# Designing a minibinder against ribosomal RNA small subunit methyltransferase A

The target, from *Neorickettsia sennetsu*, has this sequence: MQRYNKLLGQHFIYDREVLDKIIDAATSVKGKHIFEIGAGSGTLSAAILLREPASLISVEKDKRFSESLSSLMAQYQNYKYTIGDALLIRLSSLFKQEKVTIIANLPYNIATHLLLGWMNELEQVREMVLMFQKEVADRICAQPKSKNYGALSVLVQLECKAESQFALAPEVFTPPPRVTSTVLKLTPLKNKWPRNKPVLEKILTEGFSQRRKMIKKSLSRIFKDSEALHSALAQVGASPTMRIEELNPEQLCRLSCIAEMD

The starting binder, 77 residues long, is: SIKSAIRMFFVLFYGGDDEEDQELQEKLLEVAEEYADADDEELIEKMEEAVGADEIDYENLRFLVKKIKSNGESYFR

Backbone model:
Amino acid sequence: MQRYNKLLGQHFIYDREVLDKIIDAATSVKGKHIFEIGAGSGTLSAAILLREPASLISVEKDKRFSESLSSLMAQYQNYKYTIGDALLIRLSSLFKQEKVTIIANLPYNIATHLLLGWMNELEQVREMVLMFQKEVADRICAQPKSKNYGALSVLVQLECKAESQFALAPEVFTPPPRVTSTVLKLTPLKNKWPRNKPVLEKILTEGFSQRRKMIKKSLSRIFKDSEALHSALAQVGASPTMRIEELNPEQLCRLSCIAEMD
Amino acid sequence: SIKSAIRMFFVLFYGGDDEEDQELQEKLLEVAEEYADADDEELIEKMEEAVGADEIDYENLRFLVKKIKSNGESYFR
């Protein structure tokens, strides 16, 4: 067994039943272009390749896996890998214009960063089947008025349908992480609410950094004056006495379009 | 602003409003203001010293420093 690099946050899955369950969360793999992050020795890569995708490209930061991944590439003409930092790689640089399904056991220290980056490339994404720490997955999928509902919830859910698939206990990984993992399916939305992106970010920042305050206070600096704020809230069906967590993503988008910033 | 960048970072990665998060934000803001002229590597190091390497991962600090230095570039361009 190869020595793991702690600095890379590597937790690999070898159980074939688990690997197959992860792949089965995707709508279909056969004939599709697949992107994988954190291939390691190639166990998930090999399981995907058995499903006969049109292509699979993996990115792995740890060059010590080059021998095993090169061996896999010799077995499968539709497989390629790159040693590199996934945070620096764009889908268009690897897949040109093809729609891509992302299936990845994400390094947990960069998982949210990778997801937010892909939110900027969703035109090239068919779907994503991704593993997150349970805490992060709960925040991604959280609904209004729940404890875990926050800025990450809104940003992801405005762009994707986020569906929790199943949990993975720590012991299915080598080395085991400290917490339970969740497999999520993320599907880009076809119809998206218009938004003023800079204003929406300010609303999310001000509101969720002060989530215990009423929005008449937490959002007061975003609008021209109190009258503008109250009018905008009424237009989206919100009350000034609500807290930010009571507003759904649609209301927040609409609010961003109404806001008048001086 | 530096404060807004730190606040957004916490709402995205940590939820943003619990007491531990507020303490970390205050420490990061003090460091970012004190070392405003430092290069990225020095600022990351000072932030790590202030909050502890176990509290905020290096990649998260590197991202935060990049956000601070890029004048608050949007996450979903």

The site is largely helical. The binder's first helix lies against target residues Ala151, Leu155 and Glu201 to Ser209, its fourth helix meets Ile110 and His113, and its C-terminal tail reaches Asn120 and Lys197. Unless stated otherwise, residues numbered above 77 are the target's and the rest are the binder's.

All structures and effects on binding here are computed, not measured. Each candidate is compared with the parent sequence, the best design up to that point.

## Helix 1, helix 4 and the tail

Does swapping Arg7 to His and Arg77 to Glu impair binding?

Result: Yes, predicted binding is impaired, and both swaps are dropped. In helix 1, Arg7 forms a salt bridge with the target's Glu206 and a hydrogen bond to Ser209, whereas the shorter, mostly neutral His only grazes the surface. In the tail, Glu77 loses the backbone hydrogen bond to Asn120. The lost salt bridge is a plausible cause, though neither swap is tested alone.

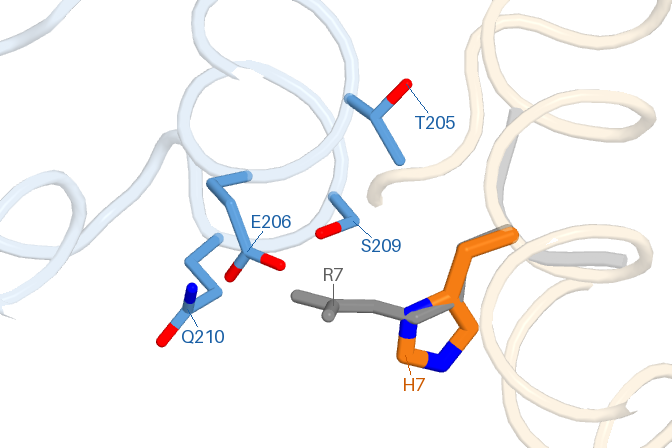
Arg7 to His beside target Thr205, Glu206 and Ser209, with the old side chain gray, the new one orange and target residues blue. Throughout, dashed lines are the polar contacts of just the one model drawn; the text counts only contacts that most of the models share.

What is the call on Phe13 to Trp with Gly15 to Gln: keep, cut or indifferent?

Result: Cut; modelled binding worsens. Trp13 packs against the target's Thr112 and His113 as Phe does, but loses the backbone hydrogen bond to Arg139. In the following loop, Gln15 adds hydrogen bonds to Asn148 and Arg211, which Gly hardly reaches. These gains do not rescue the pair, perhaps because the extra bulk shifts the end of helix 1.

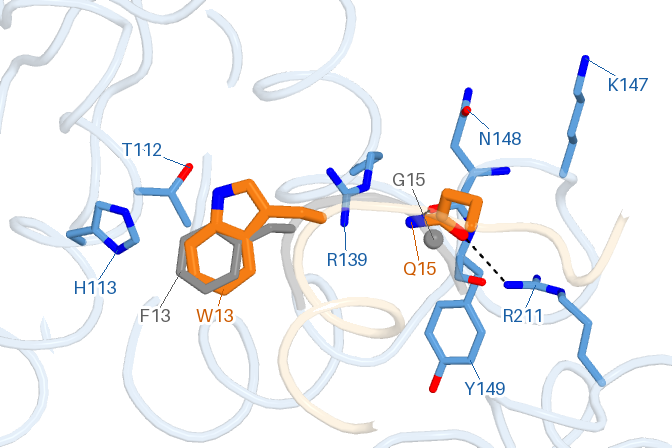
Phe13 to Trp and Gly15 to Gln near target Thr112, His113, Arg139, Asn148 and Arg211.

What do Glu59 to Asn and Arg77 to Phe do to binding?

Result: Nothing notable; predicted binding holds steady, and the parent sequence stays. Asn59, in helix 4, keeps the contact with the target's Ile110 and adds Leu87. Phe77 gives up the bond to Asn120 and lies against Leu155, Lys197, Leu200 and Glu201. Hydrogen bonds from Asn60, Ser74 and Tyr75 disappear, so gains and losses may cancel.

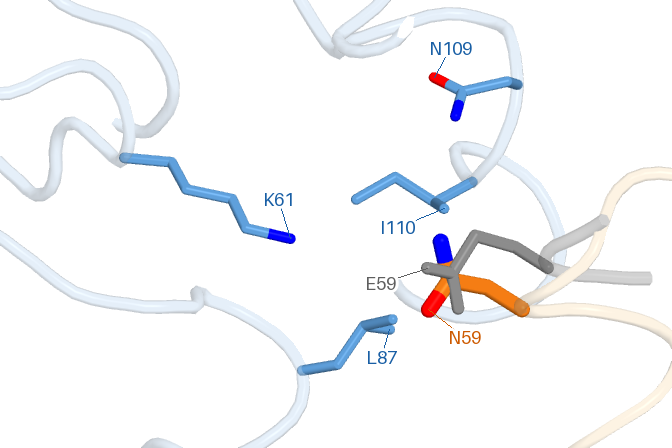
Glu59 to Asn among target Lys61, Leu87, Asn109 and Ile110.

Do Met8 to Phe and Phe76 to Tyr bring about stronger binding than the parent sequence has?

Result: Yes, stronger binding is predicted, and both swaps enter the parent sequence. In helix 1, Met8 touches the target's Glu201 and Thr205, while Phe8 rests on Glu201 and Leu155. Residue 76 leaves the patch around Leu155 and Leu200 to pack, as Tyr, against Leu116 and Met119. Leu12 also shifts from Leu155 to Leu116 and Leu152. The hydrophobic surface may be better covered, but neither swap can take the credit alone.

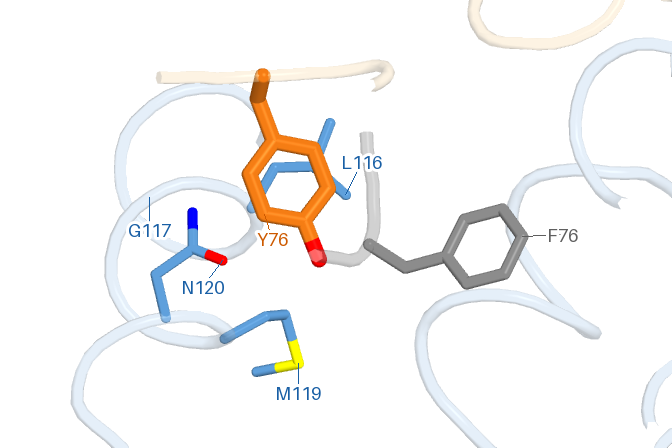
Phe76 to Tyr near target Leu116, Met119 and Asn120, with the old binder laid onto the new pose.

## The C-terminal residue

What does Arg77 to Ala do to affinity for the target?

Result: It leaves predicted affinity unchanged, and the swap is not adopted. In this parent sequence Arg77 only brushes the target's Asn120, and Ala does the same. The long charged side chain appears to contribute little.

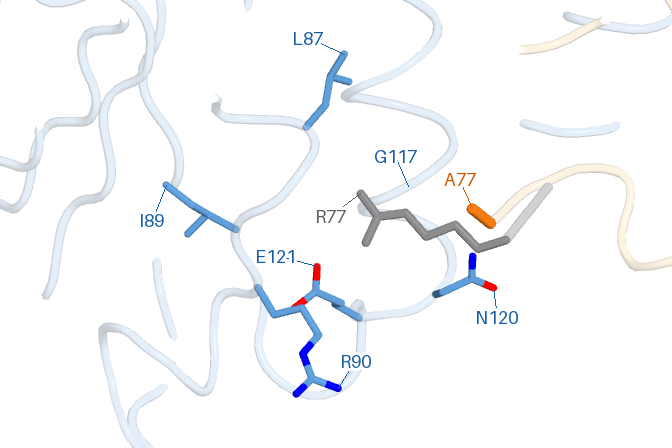
Arg77 to Ala near target Arg90, Asn120 and Glu121.

Is binding impaired by Arg77 to Lys?

Result: No, it is preserved in the model, and Arg stays. Lys77 trades the faint touch on Asn120 for a backbone hydrogen bond to the target's Lys197. The lack of benefit fits a mobile chain end with several similar resting places.

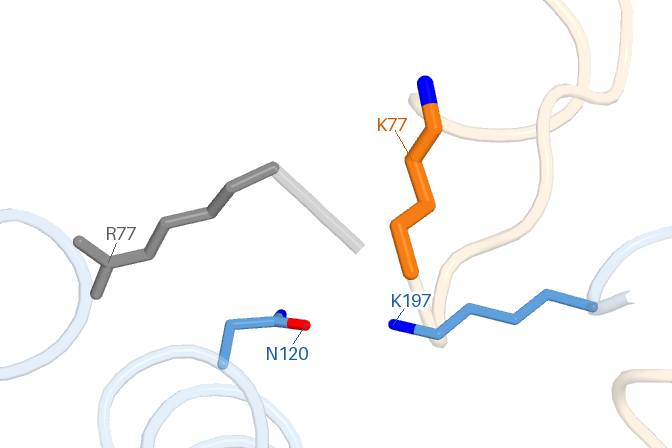
Arg77 to Lys near target Asn120 and Lys197, with the old binder laid onto the new pose.

## The target face around Glu201 and Glu206

Does swapping Phe8 to Trp and Lys67 to Glu impair binding?

Result: No; predicted binding is left intact, and the parent sequence stands. Trp8 keeps the packing of Phe, reaches the target's Leu204 and adds a hydrogen bond to Glu201. In helix 4, Glu67 replaces a salt bridge to Glu201 with a like charge nearby. The swaps may offset each other, or both may matter little.

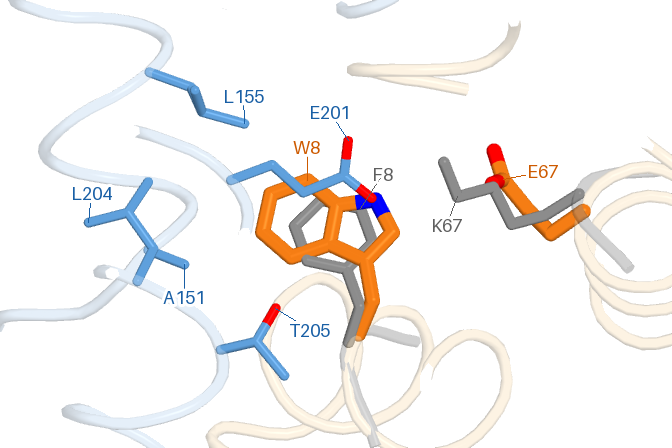
Phe8 to Trp and Lys67 to Glu near target Leu155, Glu201 and Leu204.

Keep, cut or indifferent: what is the call on Arg7 to Lys?

Result: Indifferent; computed binding is flat, and Arg remains. Lys7 retains the salt bridge with the target's Glu206 and the packing against Thr205, but loses the hydrogen bond to Ser209. A long, positive side chain seems to matter more than that bond.

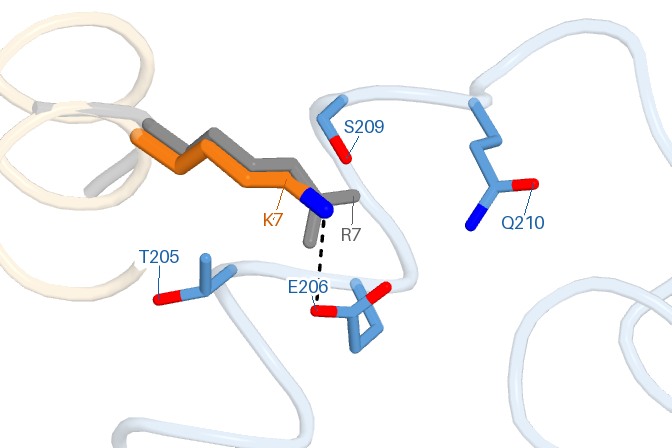
Arg7 to Lys beside target Thr205, Glu206 and Ser209.

What does Lys67 to Arg do to binding?

Result: Very little; predicted binding holds level, so Lys stays. Both side chains form a salt bridge with the target's Glu201, and the broader charged group of Arg brings no evident advantage.

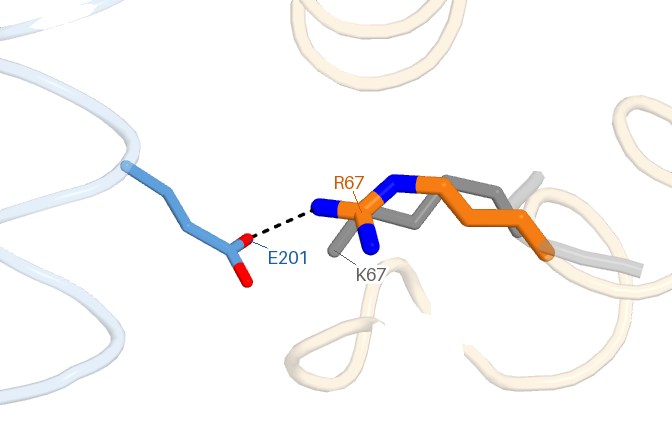
Lys67 to Arg beside target Glu201.

Do Phe8 to Asn and Tyr76 to Val produce stronger binding than the parent sequence has?

Result: No, predicted binding weakens, and both are discarded. Asn8 makes hydrogen bonds to the target's Glu201 and Thr205 but gives up the ring's packing on Leu155. Val76 leaves Leu116 and Met119 for Lys197 and Glu201. Polar bonds probably repay the loss of two large rings poorly, although the cost cannot be divided between the swaps.

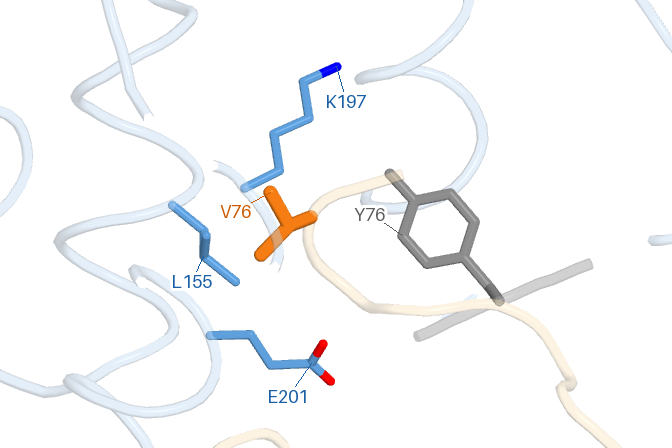
Tyr76 to Val near target Leu155, Lys197 and Glu201, with the old binder laid onto the new pose.

What do Arg62 to Lys and Tyr75 to Met do to affinity?

Result: They leave expected affinity where it is, and neither is carried forward. In helix 4, Arg62 forms a salt bridge with the target's Asp85, and in the tail, Tyr75 lies on Leu155 and Lys197. Neither replacement holds a steady contact. The contacts do not explain why this costs nothing.

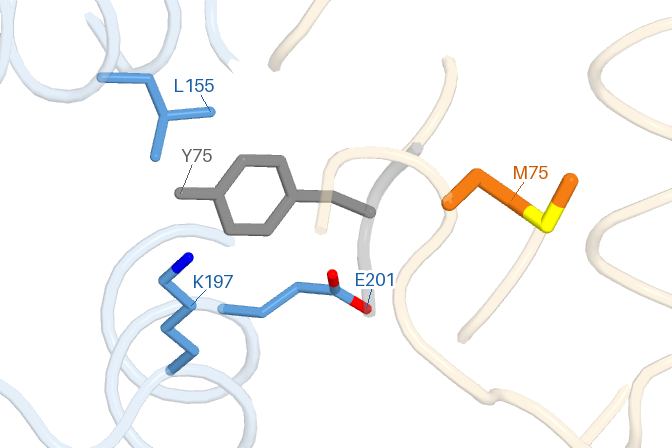
Tyr75 to Met near target Leu155, Lys197 and Glu201.

## Around His113 and across the site

Is binding impaired by Phe13 to Ile?

Result: Not at all; predicted binding is enhanced, and Ile13 joins the parent sequence. At the end of helix 1, Ile loses the ring's contact with the target's Thr112 but keeps the packing on His113 and the backbone hydrogen bond to Arg139. Further along, Asp18 gains a backbone hydrogen bond with Ser209, and Glu19 a salt bridge with Arg212. A compact side chain may let this stretch settle better, which also fits the poorer showing of the Trp13 candidate.

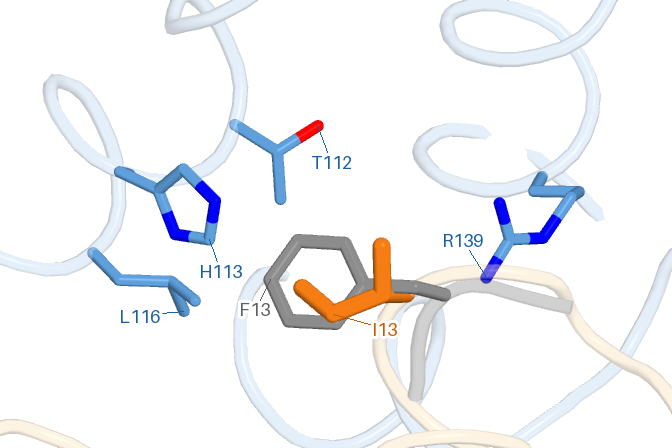
Phe13 to Ile among target Thr112, His113, Leu116 and Arg139.

Does swapping Glu48 to Leu and Asn60 to Ser impair binding?

Result: Yes, modelled binding suffers, and both swaps are set aside. Position 48, in helix 3, has no steady target contact with either residue. Ser60, in helix 4, forms a hydrogen bond to the target's His113 just as Asn does. The contacts leave this loss unexplained.

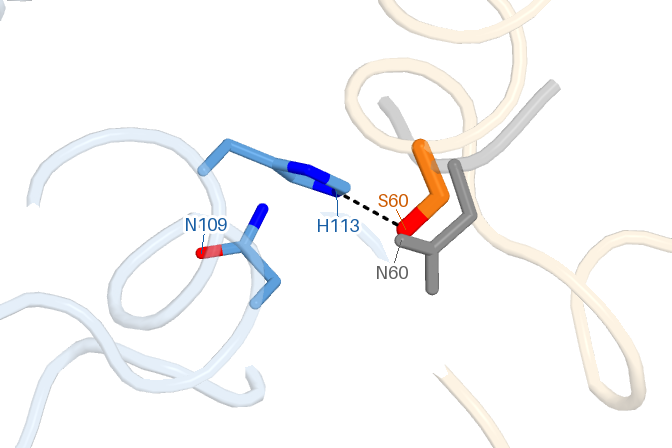
Asn60 to Ser near target Asn109 and His113.

What is the call on Lys66 to Arg with Arg77 to Ala: keep, cut or indifferent?

Result: Indifferent; predicted binding is flat, and the parent sequence is retained. Lys66, in helix 4, has no steady partner, and Arg there just grazes the target's Leu88. Ala77 removes a positive charge near Arg90, but Arg62 now lies close to the target's Lys61, another pairing of like charges. Both swapped positions seem peripheral.

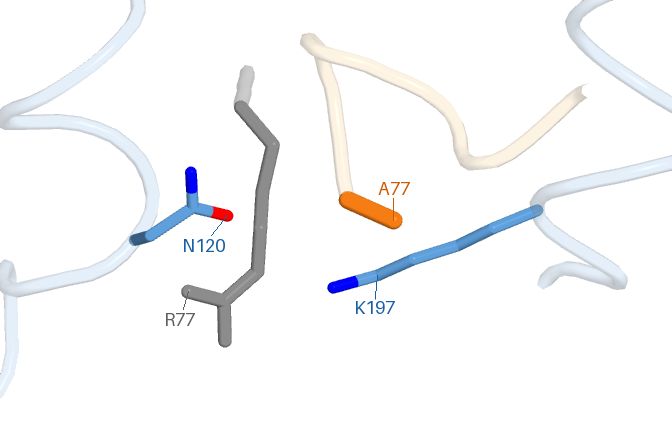
Arg77 to Ala near target Asn120 and Lys197, with the old binder laid onto the new pose.

What does Phe8 to Met do to binding?

Result: Nothing of note; computed binding holds steady, and Phe stays. In this parent sequence Phe8 packs on the target's Glu201 and Thr205. Met keeps only Thr205, while Leu12 regains Leu155. The ring is evidently dispensable here, which hints that Tyr76 matters in the earlier paired gain, though the background now includes Ile13.

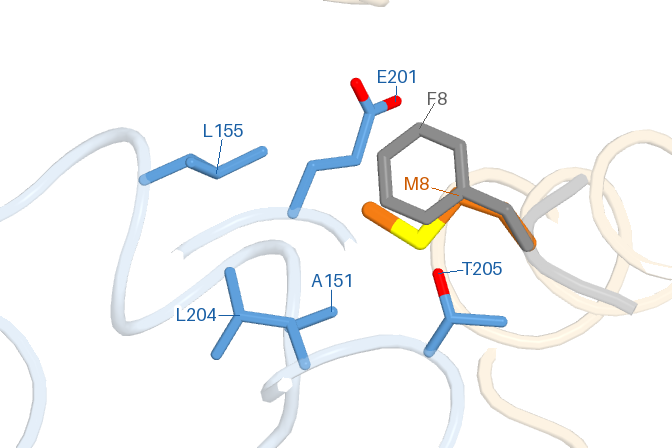
Phe8 to Met among target Leu155, Glu201, Leu204 and Thr205.

## What this target wants

The best design carries Met8 to Phe, Phe13 to Ile and Phe76 to Tyr. It is predicted to bind far better than the starting binder, with a confidently modelled interface.

Its sequence is: SIKSAIRFFFVLIYGGDDEEDQELQEKLLEVAEEYADADDEELIEKMEEAVGADEIDYENLRFLVKKIKSNGESYYR

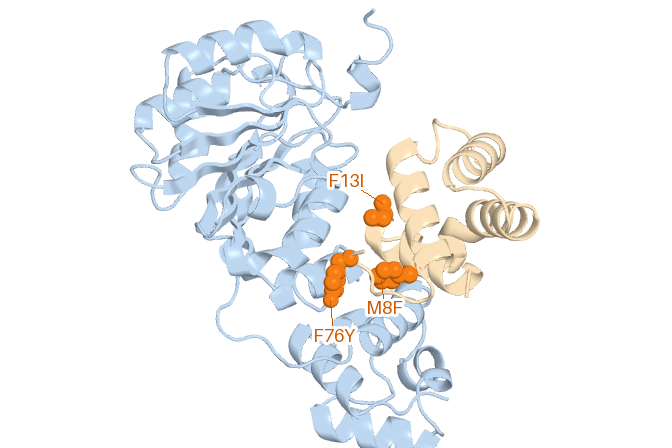
The whole final complex, with the target pale blue, the binder pale orange and side chains that differ from the start as orange spheres.

The predictions favor an interface built on helix 1. Position 7 suits Arg or Lys, facing the target's Glu206. Position 8 takes a sizeable hydrophobic side chain, Phe or Met, or Trp in the one pairing tried. Val11 and Leu12, never varied, cover Ala151, Phe208, Leu116 and Leu152. Position 13 favors compact Ile against His113, the only gain traced to a single swap, and the backbones of residues 12 and 13 bond to Arg139.

In helix 4, Asn60 and Phe63 meet His113. In the tail, the predictions favor Tyr76, introduced alongside Phe8 and finally resting against Asn120. Positions 62, 66, 67, 75 and 77 appear tolerant.

The predictions disfavor His7 with Glu77, Trp13 with Gln15, Asn8 with Val76, and Leu48 with Ser60, each tested only as a pair. They also caution against judging a swap by its new hydrogen bonds, which here often come with no predicted gain in binding.